How does a binder hold a helical surface where acidic side chains lie beside exposed methionines and valines? Charged groups need polar partners if they are to give up their water, while greasy ones need to be covered. That is the problem posed by our target, an acyl carrier protein from Alphaproteobacteria. Every structure and outcome here comes from computer prediction, and nothing has been measured at the bench.

The target sequence is: MEQMAEGIDPATLDRLLDLVAKEGMVEREKLKPDATFEELGIQSADMVVVLMAIEEEFGVYIPVDGDLADAETVGDFLKVLAARMKEDAA

The starting nanobody is: EVQLVESGGGVVQPGGSLRLSCAASGFTFSRYSMYWYRQAAGIERELIASIRYNDGTWYVDSVKGRFTISRDNSENTMYLQMNSLRAEDTGLYYCAKRRPYSIVDPSDPDERFYWGQGTLVTVSS

Backbone model:
Amino acid sequence: MEQMAEGIDPATLDRLLDLVAKEGMVEREKLKPDATFEELGIQSADMVVVLMAIEEEFGVYIPVDGDLADAETVGDFLKVLAARMKEDAA
Amino acid sequence: EVQLVESGGGVVQPGGSLRLSCAASGFTFSRYSMYWYRQAAGIERELIASIRYNDGTWYVDSVKGRFTISRDNSENTMYLQMNSLRAEDTGLYYCAKRRPYSIVDPSDPDERFYWGQGTLVTVSS
Repeated sequence: MEQMAEGIDPATLDRLLDLVAKEGMVEREKLKPDATFEELGIQSADMVVVLMAIEEEFGVYIPVDGDLADAETVGDFLKVLAARMKEDAA
Repeated sequence: EVQLVESGGGVVQPGGSLRLSCAASGFTFSRYSMYWYRQAAGIERELIASIRYNDGTWYVDSVKGRFTISRDNSENTMYLQMNSLRAEDTGLYYCAKRRPYSIVDPSDPDERFYWGQGTLVTVSS
């Protein structure tokens, strides 16, 4: 979470979580840092749509393989996103 | 207004090939990822392939190596080349473009996208 705060302001994080909830078809309240995508019922095909939505709305490129393949929880996913957003800002 | 029009469906024998097209209008085509879904009778729509605005691609495992998605931004058209077709590939094929997340109602999964009318692919001996 601390790494997230360094790369993402609270308002941007809020927009990101709202987008994930809407595109992943899950209730926003269930997007807790320790929740797994499996527990949330988000399938790999749904994650592709979520990632492309993030790419389109935030102007970042996120490979669908690699670091994301290791992200099992919402918290881990957000860490990957923050790193990518910080990298693009440089 | 966003419009998507699929074409290229038809009847083909197993092992055959078809090339689907999706003509797009009403948005800046080159700036958006595009998607192919299919729907067999009695089953929910299934994402089978997508193409990023910068030509990155994704395929569901059941079509990898047989289907190829592509786009021609100068023609505002997306394509799906389908080779080595099987009976289980039979269904309605839709192209899709994502709607802005701010207007999506999560209670209806189909509201995530604008859809075409679909083009029917029948694979039968």

Residues are numbered sequentially along each chain, without an antibody scheme. Each design is made from, and compared with, the best so far, which we call the template.

We begin in CDR3 with R to N at position 112. The arginine lies against target E23 and hydrogen-bonds to its backbone. Predicted affinity is much lower, and no reliable pose emerges. Asparagine probably lacks the reach and charge that suit this acidic spot.

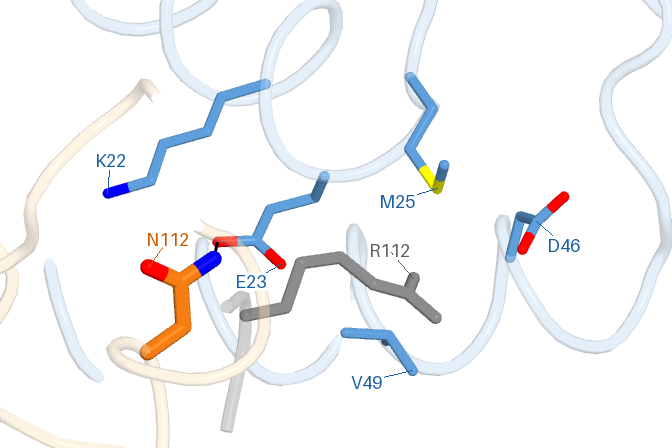
R to N at position 112, with the old side chain gray, the new one orange, and target residues, including E23 and D46, blue. Each close-up shows one of several predicted models, with close polar atoms joined by dashes; the description keeps to bonds found in a majority of the models.

In CDR2, take R to T at position 52. This arginine touches target M52 and Y61, forms a salt bridge with E55 and hydrogen-bonds to the I62 backbone. The predicted effect is negative. With the pose uncertain, we cannot tell whether the lost contacts or threonine's branched shape is responsible.

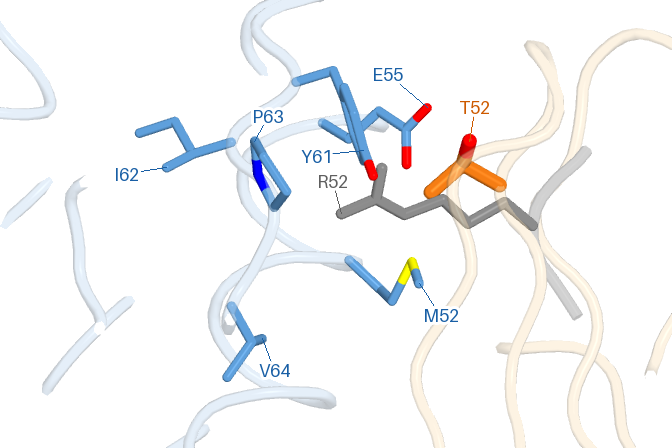
R to T at position 52, near target M52, E55, Y61 and I62.

Next comes W to K at position 58, where tryptophan covers target A45 and V48. Predicted affinity falls sharply, and the binder cannot be placed with confidence. A flexible, charged chain is presumably a poor cover for a nonpolar patch.

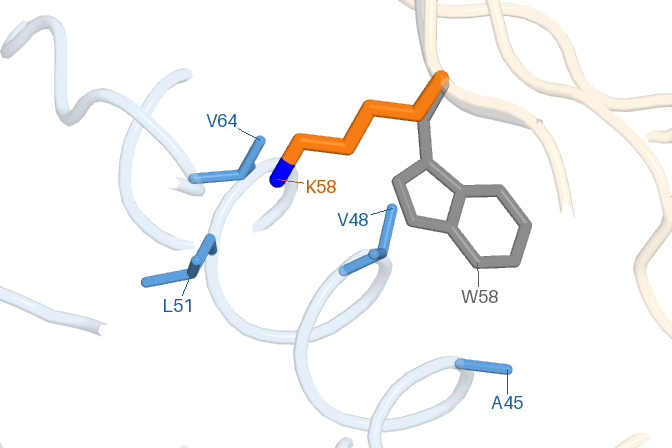
W to K at position 58, laid onto the template's pose near target A45 and V48.

Now we pair Y to F at position 53 with R to Y at position 112. The old residues contact target E55 and E23, respectively. Predicted affinity is lower. There is no dependable pose, and this design alone cannot divide the blame.

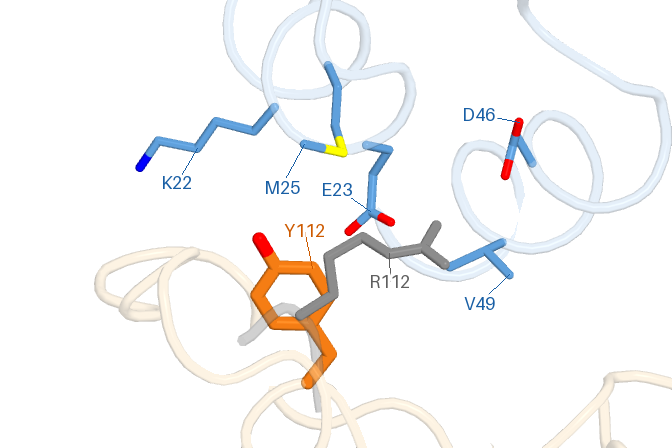
R to Y at position 112, near target E23, M25 and D46.

What about R to Y at position 112 alone, again replacing the partner of target E23? The predicted effect is strongly negative, with the pose unresolved. Tyrosine apparently cannot stand in for arginine, which could account for the pair's loss.

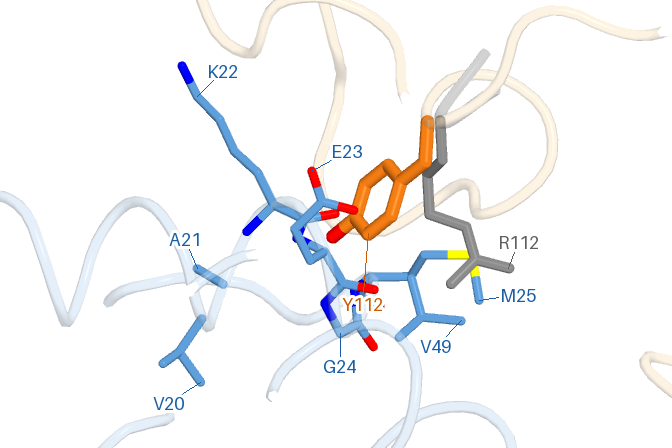
R to Y at position 112, overlaid on the template's pose beside target E23 and M25.

Consider Y to G at position 101, removing a ring that rests on target D18, L19, K22 and E57. Predicted affinity is higher, and this design becomes the template. The glycine backbone hydrogen-bonds to target K22 and E57, and the backbone of binder R99 also bonds to K22. Binder Y35 gains contact with target V49, though binder R98 now sits near the like charge of target K22. Removing the ring probably lets the loop's main chain approach the helices.

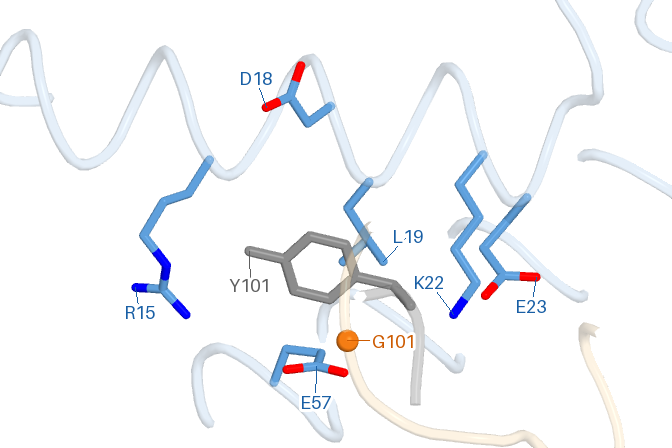
Y to G at position 101, near target D18, L19, K22 and E57.

Further along CDR3 is V to L at position 104, where valine leans on target K22. The predicted effect is negative. Leucine keeps that contact, while binder N54 gains target Y61 and binder Y35 loses target V49. The longer side chain may shift how the binder sits.

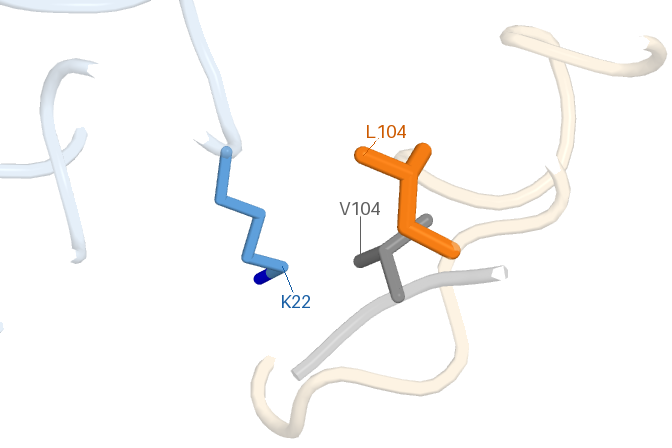
V to L at position 104, beside target K22.

Another design combines Y to H at position 32 with R to V at position 98. The tyrosine touches target E56, while the arginine lies on target A53, near K22, and forms salt bridges with E23, E56 and E57. Predicted affinity is far lower, without a trustworthy pose. Losing the salt bridges is a plausible cause, but the replacements are not separated.

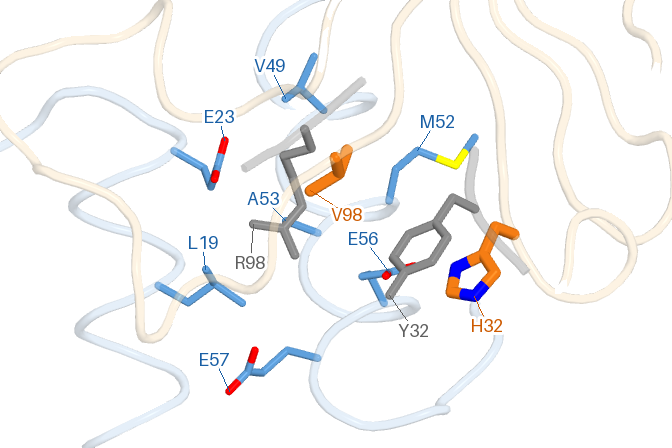
Y to H at position 32 and R to V at position 98, near target E23, E56 and E57.

With R to W at position 98, only the partner of those target glutamates changes. The predicted effect is large and negative. No convincing pose is found, but the result suggests that bulk cannot substitute for positive charge in this acidic cluster.

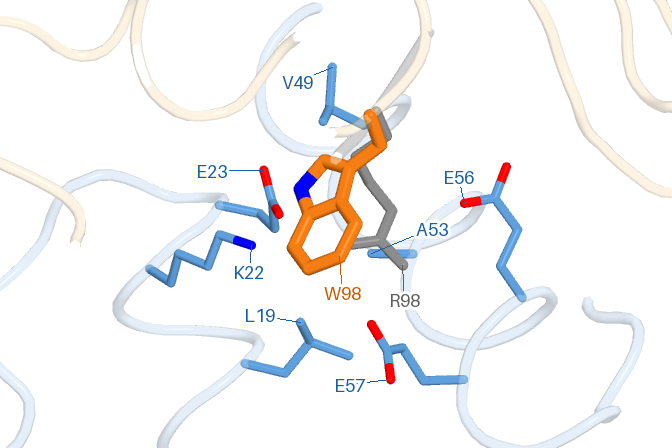
R to W at position 98, laid onto the template's pose among target E23, E56 and E57.

We turn to Y to H at position 35, whose ring meets target V49 and M52. Predicted affinity is about the same, so the template stays. Histidine only grazes both residues, suggesting that a smaller ring is tolerated.

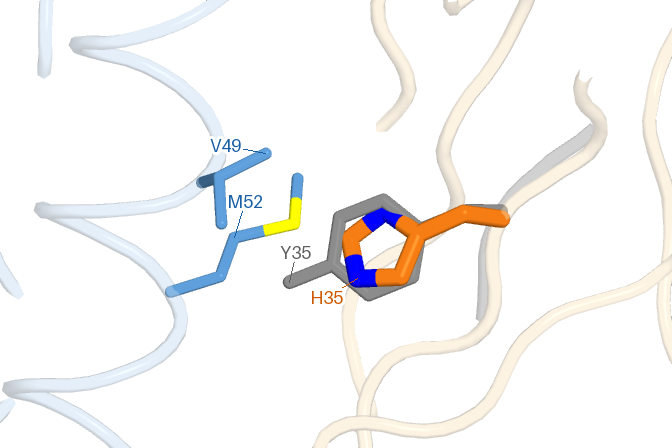
Y to H at position 35, facing target V49 and M52.

Nearby is S to Y at position 50, where serine just brushes target V48 and M52. This gives much lower predicted affinity. Tyrosine settles against target V48, but binder S33 loses its contact with target M52 and its backbone hydrogen bond to E56, and binder Y35 loses target V49. The ring seems to wedge the surfaces apart.

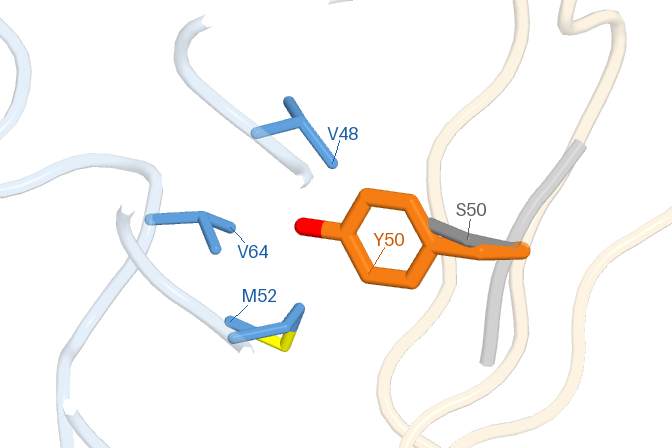
S to Y at position 50, near target V48, M52 and V64.

Now try R to S at position 52, replacing the arginine that engages target M52, E55, Y61 and I62. The predicted effect is positive, and serine joins the template. It makes only glancing contact with target M52 and E55, but binder Y53 now touches target E56 and hydrogen-bonds to the E55 backbone, and binder N54 also bonds to E55. A small residue may let its neighbours close in, which branched threonine perhaps hinders, although that was tried on an earlier template.

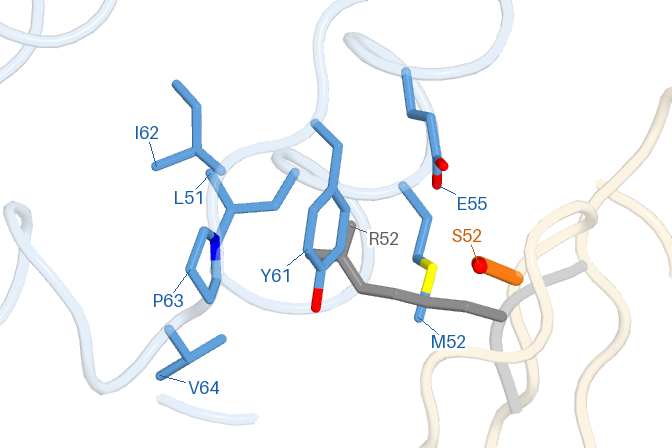
R to S at position 52, near target M52, E55 and Y61.

We then combine G to A at position 56 with R to Y at position 112. The glycine skims target M52, and the arginine now holds target E23 and M25 and forms a salt bridge with D46. Predicted affinity drops steeply, leaving the pose in doubt. Tyrosine was already costly alone, so we learn little about alanine.

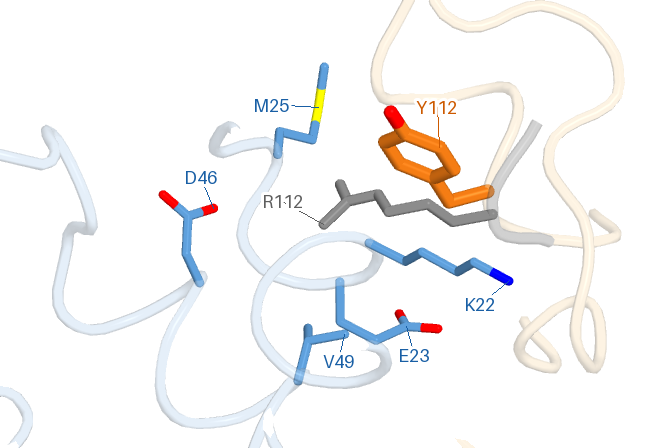
R to Y at position 112, beside target E23, M25 and D46.

Take D to T at position 108, where aspartate scarcely reaches target M25. The predicted effect is neutral, and the template is kept. Threonine finds no lasting contact, so this position looks peripheral.

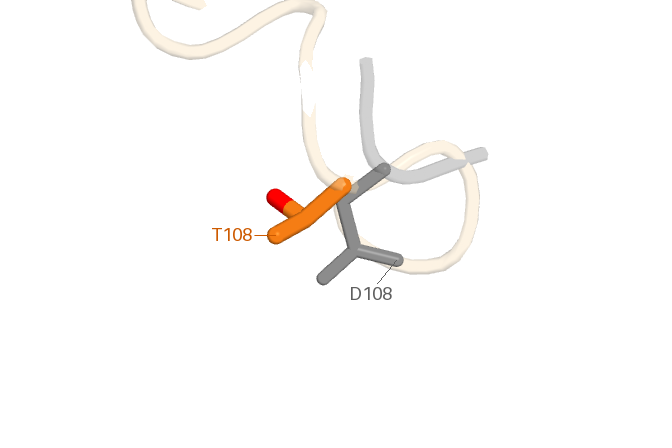
D to T at position 108, with no target residue near enough to draw.

In I to T at position 103, the original side chain rests against target K22. Predicted affinity hardly moves, and isoleucine stays. Threonine has no stable target contact, which implies that this packing contributes little.

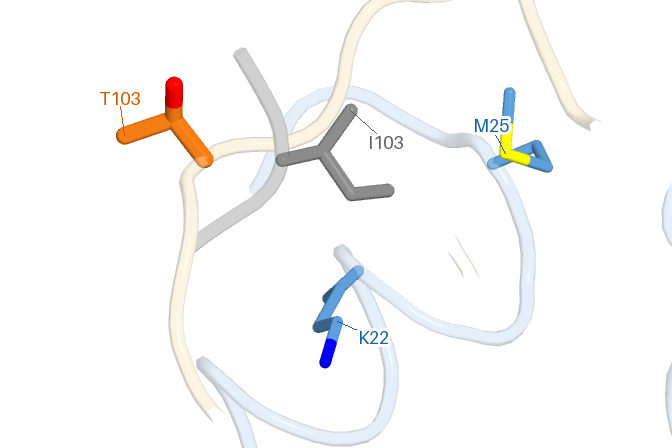
I to T at position 103, near target K22 and M25.

We revisit W to K at position 58 on the present template, where tryptophan sits on target V48. The predicted effect is strongly negative, with no reliable placement. The apparent need for nonpolar cover survives the changes elsewhere.

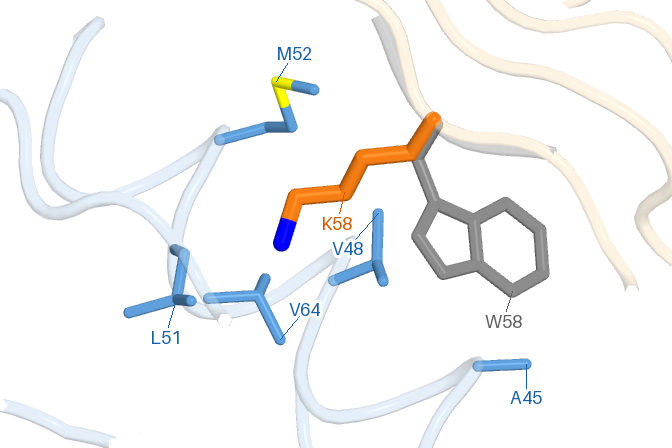
W to K at position 58, overlaid on the template's pose near target A45, V48 and V64.

Next, Y to F at position 35 accompanies N to S at position 54. The tyrosine touches target V49 and M52, and the asparagine hydrogen-bonds to target E55. Predicted affinity is higher, and both replacements enter the template. Phenylalanine keeps the ring's contacts, while serine bonds to target E55 through both backbone and side chain. Binder S52, W58 and R98 gain packing against target Y61, V64 and E56, respectively, though binder R112 loses its salt bridge to target D46. A greasier ring and a snugger CDR2 may both help, but neither replacement can be credited alone.

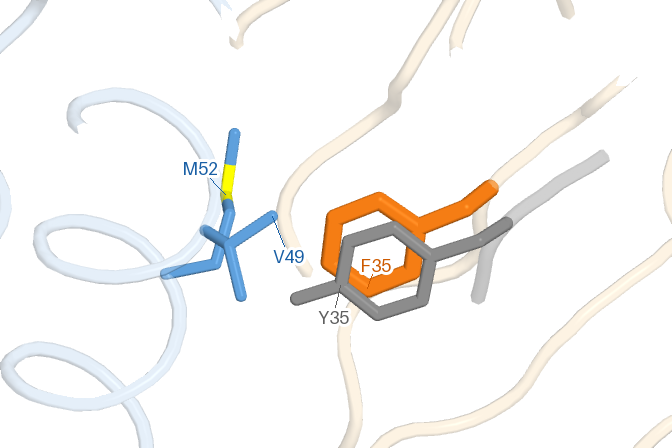
Y to F at position 35, facing target V49 and M52.

Consider F to V at position 35, removing the ring that spans target V49 and M52. The predicted effect is negative. Valine reaches only target M52, which binder S52 no longer packs against, although binder S54 and R98 gain packing against target Y61 and E57, respectively. Valine is probably too short to cover the patch.

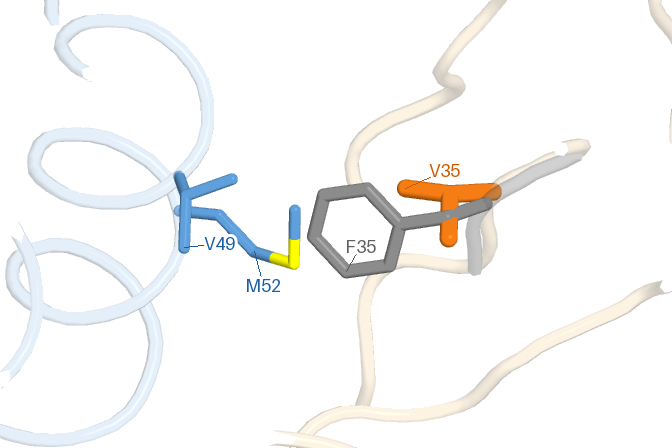
F to V at position 35, facing target V49 and M52.

The best design overall therefore carries F35, S52, S54 and G101. Its predicted affinity is far higher than the starting nanobody's, and its interface is modelled with moderate confidence.

Its sequence is: EVQLVESGGGVVQPGGSLRLSCAASGFTFSRYSMFWYRQAAGIERELIASISYSDGTWYVDSVKGRFTISRDNSENTMYLQMNSLRAEDTGLYYCAKRRPGSIVDPSDPDERFYWGQGTLVTVSS

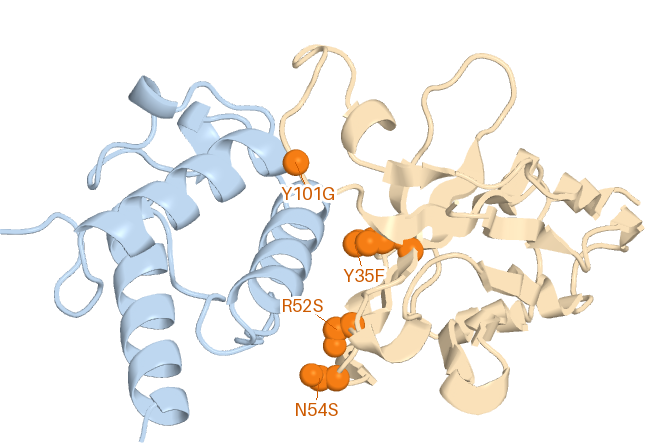
The final complex, with the target pale blue, the binder pale orange, and side chains that differ from the start as orange spheres.

So what does this target want? The predictions favor arginine at binder positions 98 and 112, the first facing target E23, E56 and E57, the second holding the E23 backbone. They favor tryptophan at binder position 58, over target A45, V48 and V64, and a ring at binder position 35, over target V49 and M52. They also favor small residues where the loops approach closely: binder G101 by target K22, and binder S52 by target E55, with binder S54 supported only alongside F35.

On the binder, the predictions argue against removing either arginine, or placing lysine at 58, a bulky ring at 50, threonine at 52, valine at 35 or leucine at 104. The pattern they favor is to match the acids, cover the nonpolar patch and leave room for the backbone to form hydrogen bonds.